Designing a helical minibinder against BLOC-1 subunit 7

The binder covers a long strip of the target, where two helices present leucines, isoleucines and valines bordered by charged side chains. The target is biogenesis of lysosome-related organelles complex 1 subunit 7 from Spizellomyces, and the binder is an 80-residue pair of helices. All structures and binding effects here are computed, not measured.

Target: MSSPSTTPPVLLTPTLLPLLTHLDIQTLALRTTQSELYTEIEHLSAELQLLHATTTPPIDPQTLAASQNRLALLKKRITNMQGVLKGISDRVGRCENMLAGQTPR

Starting binder and initial baseline: SEDLIERIEEKIDEYEDQISEIEDQIEKLLGKVEKLEKAVDGNDELKRKVKKLKRDVKINAKDNKRNLKAVDKLEKIVSS

Predicted structure:
């Protein structure tokens, strides 16, 4: 009494649809956060450029040395993220190729 | 001035927080892509969705590079 003889096969497609929906949401959320960051950085840059153009004497670079060091560290973190995103893109491309049923040979 | 320095440092605090959020979002993407790789099966409907994902990740990479250039520009302004 026990054996399920009426089982439809468990399809991977229904399991994958929520995963792909989450990935769509996640890439959009990432783009939104990236766009917010870009806008804020550009706004500060424009404000400082205007201040430089309208203020004499200029601010001593040593006064902002700590800020410059923090920005250099942020550049390193963003550079690392570029490598990770490139790797993700390549891995998704391989998934695309597998779904096409093609063997790259 | 000290007021200007405080404003710049406050903005950098905000950038650090946003960059940490971006790092976490990328880690979540990485984990989900790993699950996708293990579950991929030949299916035309899934092929279209995976192609869109590939495009969206490329856009994320482009936007990331744009932020790198923006920080580099700001760093040069701060250093001038």

Substitutions are always in the binder, and they carry forward only when a mutant becomes the baseline.

Consider I12V with L53Q. Predicted affinity falls relative to the baseline. In helix 1, the shorter Val12 loses target Ser67. In helix 2, Gln53 gives up target Val92 and hydrogen-bonds to target Asp24. Either loss of hydrophobic packing could be responsible.

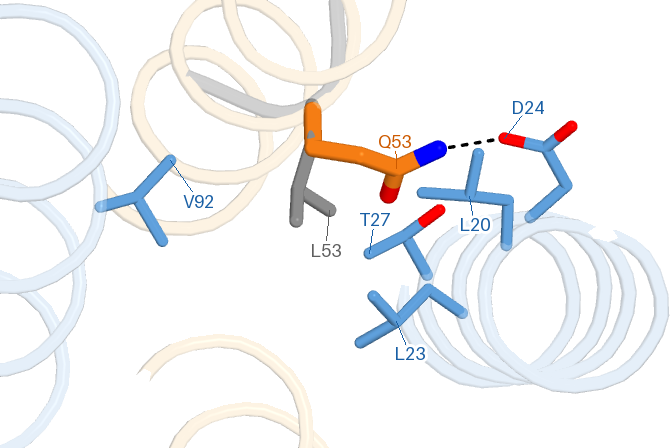
L53Q near target Leu23, Asp24 and Val92, with the old side chain gray, the new one orange and target residues blue. The close-ups each come from a single predicted structure, whose polar contacts are dashed; the description keeps to bonds found in a majority of the models.

Modelled binding after L4E, E9V and L53Y is weaker. In helix 1, Glu4 puts a charge against target Leu48 and Leu51, while Val9 cannot keep glutamate's bonds to target Ser67 and Arg70. Tyr53 reaches target Leu20 but, like glutamine, abandons target Val92.

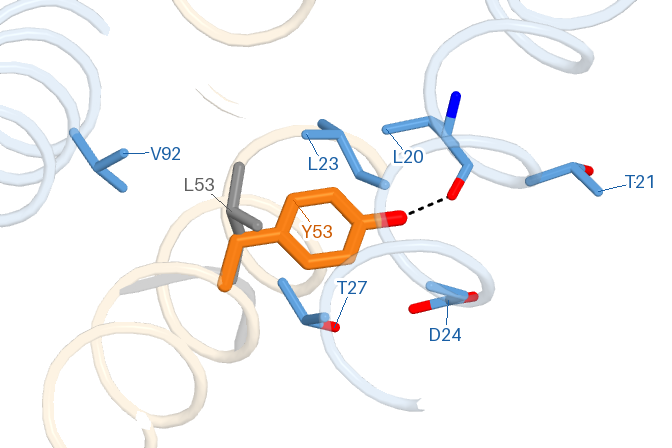
L53Y with target Leu20, Leu23, Asp24 and Val92.

For the E21R, L74F and E75M mutant, we'd expect binding on par with the baseline. Arg21 in helix 1 only grazes target Thr33. In helix 2, Phe74 keeps leucine's contacts with target Ile41, Leu44 and Leu71, adding Ser45 and Leu48, while Met75 forfeits a salt bridge to target Lys75. Gains and losses may cancel.

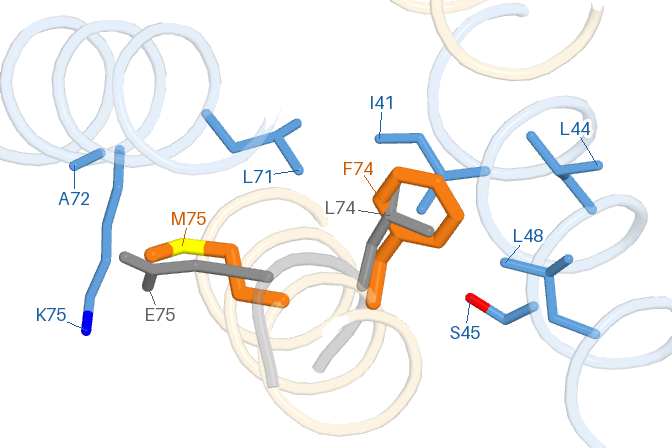
L74F and E75M with target Ile41, Leu44, Leu48, Leu71 and Lys75.

Take I22L, in helix 1. Predicted affinity is essentially unchanged. Leucine loses target Leu30 but still meets target Thr33, Gln34 and Met81, so this site seems to accept either hydrophobic shape.

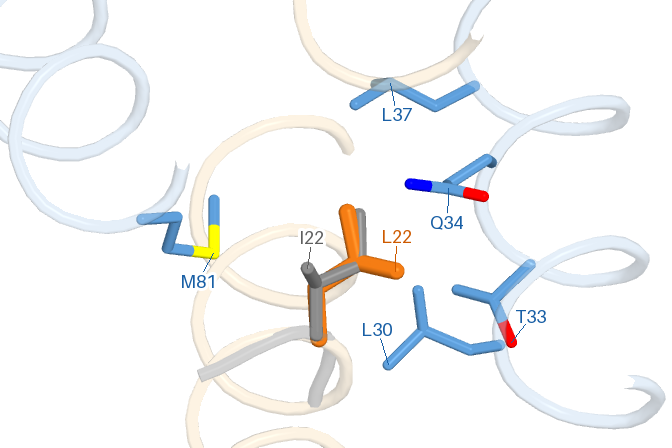
I22L with target Leu30, Thr33, Gln34 and Met81.

After I12L, I22Q and L68V, computed binding is weaker. Leu12 and Gln22 keep their partners, though Gln22 brings a polar amide beside target Leu30 and Met81 and bonds to the backbone of target Thr33. Val68 in helix 2 no longer reaches target Lys75. Burying the amide or shortening that side chain could explain the drop.

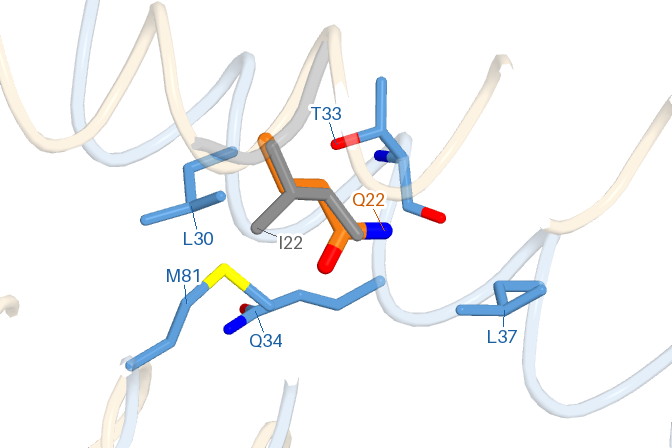
I22Q with target Leu30, Thr33, Gln34 and Met81.

With E23Y, V33Y and V71E, we'd expect weaker binding than the baseline's. In helix 1, Tyr23 loses the salt bridge to target Arg77, while Tyr33 adds a hydrogen bond to target Arg91. In helix 2, Glu71 loses valine's hold on target Leu71, Lys75 and Ile78, plausibly because charge suits that largely greasy patch poorly. The binder also shifts, further blurring the cause.

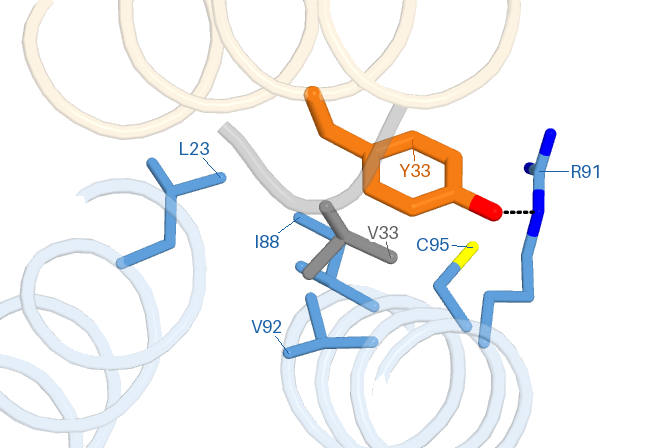
V33Y with target Ile88, Arg91 and Val92.

Consider K54N, in helix 2. Predicted affinity neither rises nor falls. Asparagine stays against target Val92 and replaces the salt bridge to target Glu96 with a hydrogen bond, suggesting that the charge is dispensable.

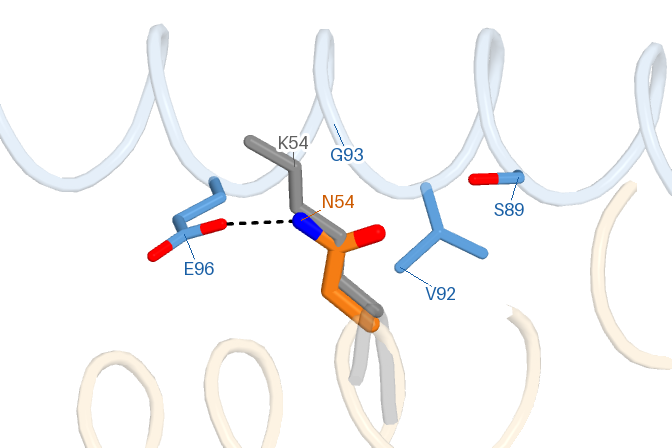
K54N with target Val92, Gly93 and Glu96.

Modelled binding after Q18M and L74Y is weaker. Met18 in helix 1 keeps target Leu37 and adds target Glu36. Tyr74 loses target Ile41 and brings a hydroxyl among the target's leucines, making it the likelier culprit.

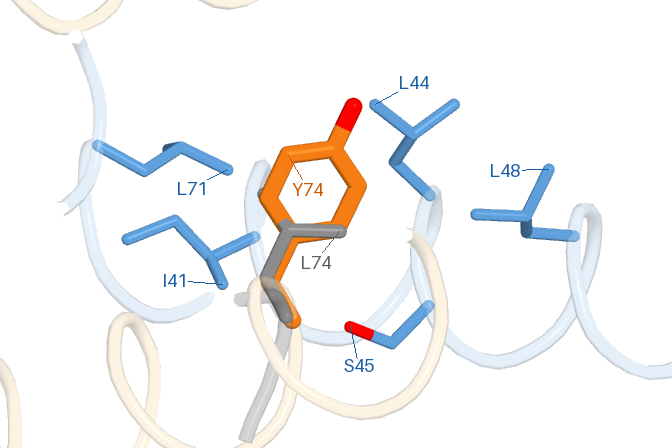
L74Y with target Ile41, Leu44, Leu48 and Leu71.

For Q18L, K32S and R66K, we'd expect binding to match the baseline. Leu18 also touches target Glu36 and Leu37. Ser32 in helix 1 trades lysine's contacts with target Leu19 and His22 for a hydrogen bond to target Gln26, and Lys66 in helix 2 stays against target Tyr38. Opposing effects could be hidden here.

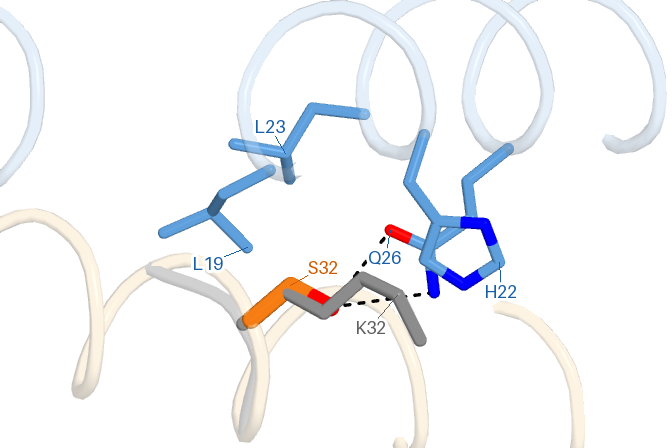
K32S with target Leu19, His22, Leu23 and Gln26.

Now take L74Y alone. Predicted affinity drops sharply. Target Ile41 is lost again, and binder Leu4 and Ile8 lose contact with target Leu51 and Leu48, respectively. Since phenylalanine was tolerated in an earlier combination, the problem is probably the hydroxyl, which is costly to bury and lengthens the side chain.

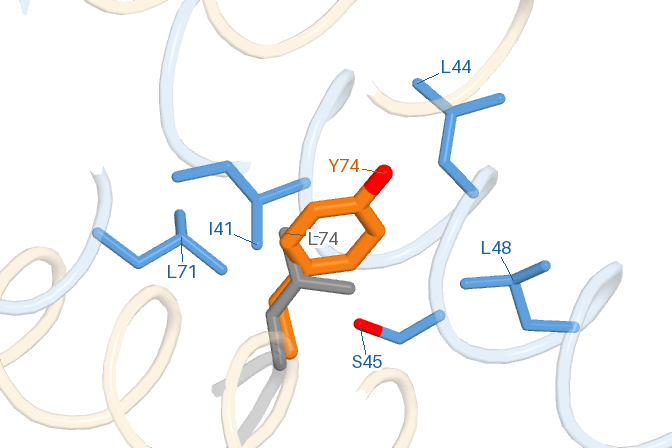
L74Y with target Ile41, Leu44, Ser45, Leu48 and Leu71.

After E9Q, E16Q and K47R, computed binding is about the same. Both helix 1 glutamines replace salt bridges to target Arg70 with hydrogen bonds, which apparently suffice. Arg47 in helix 2 keeps lysine's contacts with target Leu99 and Ala100.

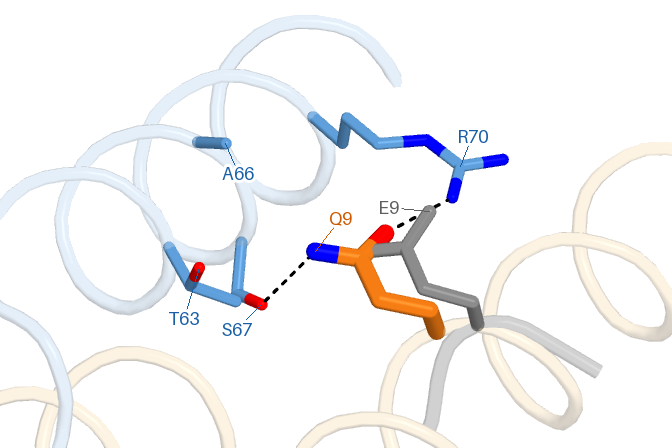
E9Q with target Ser67 and Arg70.

For E9Q, I26V and K49R, we'd expect stronger binding, and this mutant becomes the baseline. Gln9 hardly engages the target here. Val26 in helix 1 loses target Met81 but keeps target Leu30, Val84 and Leu85. Arg49 in helix 2 gives up target Leu17 and forms a salt bridge with target Asp24. That bridge is a plausible contributor, but its effect is not isolated.

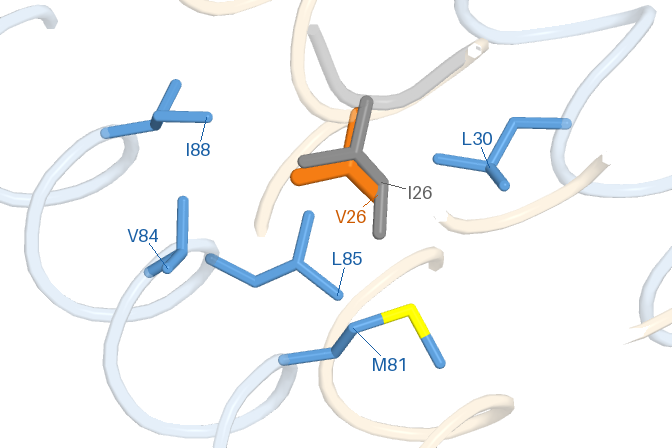
I26V with target Leu30, Met81, Val84 and Leu85.

Consider Q18L alone. Predicted affinity rises, and the substitution joins the baseline. Where glutamine met only target Leu37, leucine also touches target Glu36, and binder Ile22 now reaches that same Leu37. A nonpolar side chain probably covers the target leucine better. Earlier, different companions may have masked the benefit.

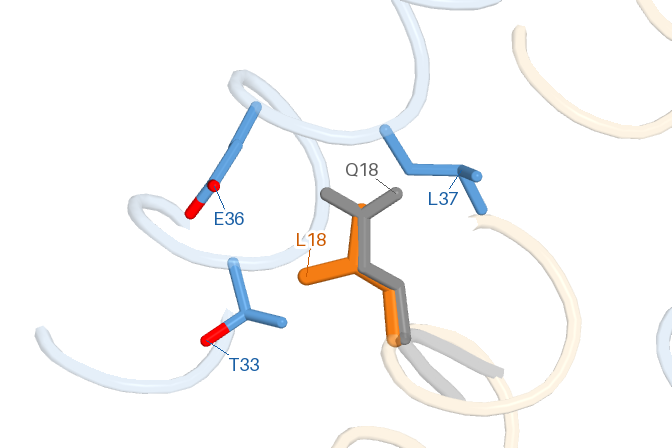
Q18L with target Thr33, Glu36 and Leu37.

Modelled binding after E23R is about the same. A salt bridge to target Arg77 becomes a pairing of like charges, and contact with target Met81 disappears. The contacts do not explain why this costs so little.

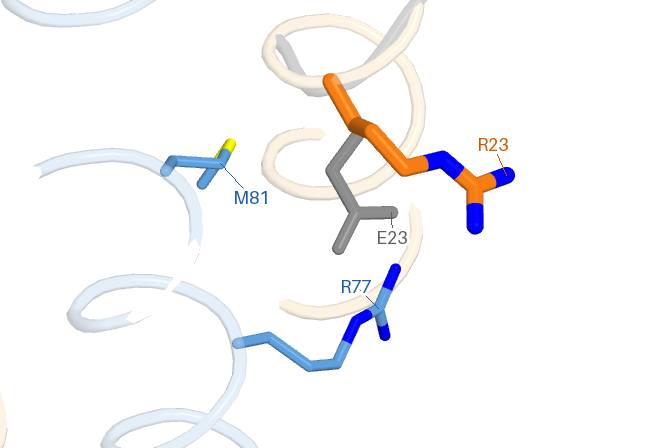
E23R with target Arg77 and Met81.

With D44F and N60S, both in helix 2, we'd expect much weaker binding. Position 44 makes no lasting target contact either way. Ser60 still bonds to target Gln34 but loses asparagine's contact with target Leu30 and its hydrogen bond to the backbone of target Thr27. Serine is probably too short, though an indirect effect of Phe44 remains possible.

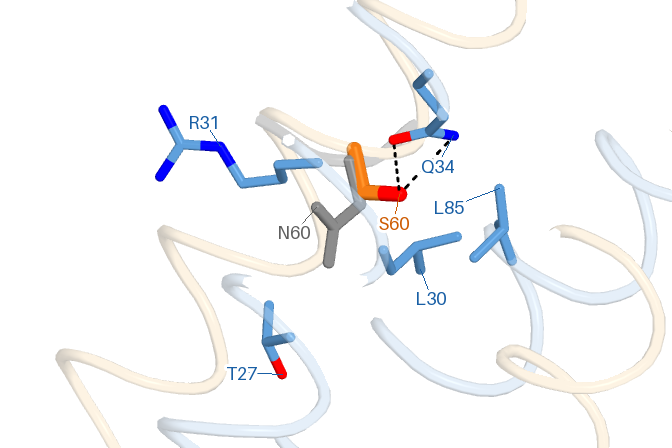
N60S with target Thr27, Leu30 and Gln34.

Consider N43S with K58D. Predicted affinity rises, giving a new baseline. In the connecting loop, Asn43 only brushed the target, whereas Ser43 rests against target Val10. In helix 2, Asp58 turns a glancing contact with target Ser89 into a hydrogen bond. Binder Lys54 also bonds to that serine, leaving target Glu96. Either substitution could supply the gain.

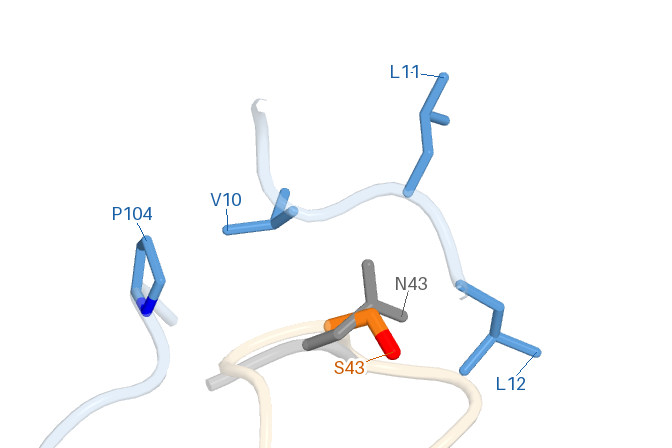
N43S with target Val10, Leu11 and Leu12.

The best design carries E9Q, Q18L, I26V, N43S, K49R and K58D. It has a confidently modelled interface and is predicted to bind far better than the start.

Final binder: SEDLIERIQEKIDEYEDLISEIEDQVEKLLGKVEKLEKAVDGSDELKRRVKKLKRDVDINAKDNKRNLKAVDKLEKIVSS

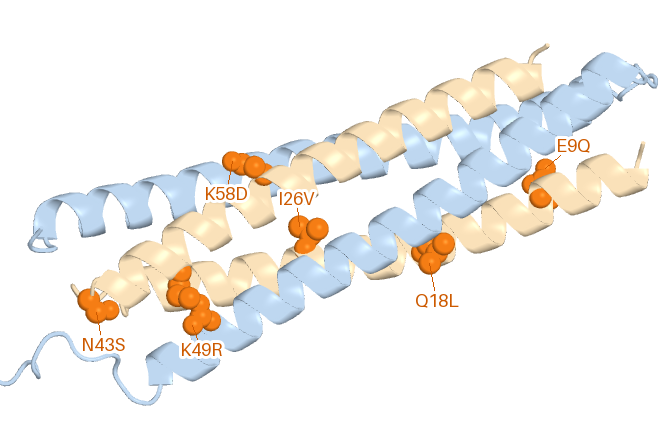
The final complex, with the target pale blue, the binder pale orange and side chains that differ from the start as orange spheres.

For this target, the predictions favor a long hydrophobic seam: binder positions 12, 15, 19, 22 and 26 in helix 1, and 53, 68, 71 and 74 in helix 2. Leu18 against target Leu37 is the only gain isolated to a single substitution. Position 74 needs a nonpolar side chain, and tyrosine there is the clearest thing to avoid. Less certainly, since these changes came in groups, avoid glutamine or tyrosine at 53, charge at 71 and shortening Asn60.

Among polar contacts, the favored design pairs binder Arg49 with target Asp24, and binder Asp58 with target Ser89. Charges at binder positions 9, 16, 23 and 54 appear negotiable, so preserve the hydrophobic fit first.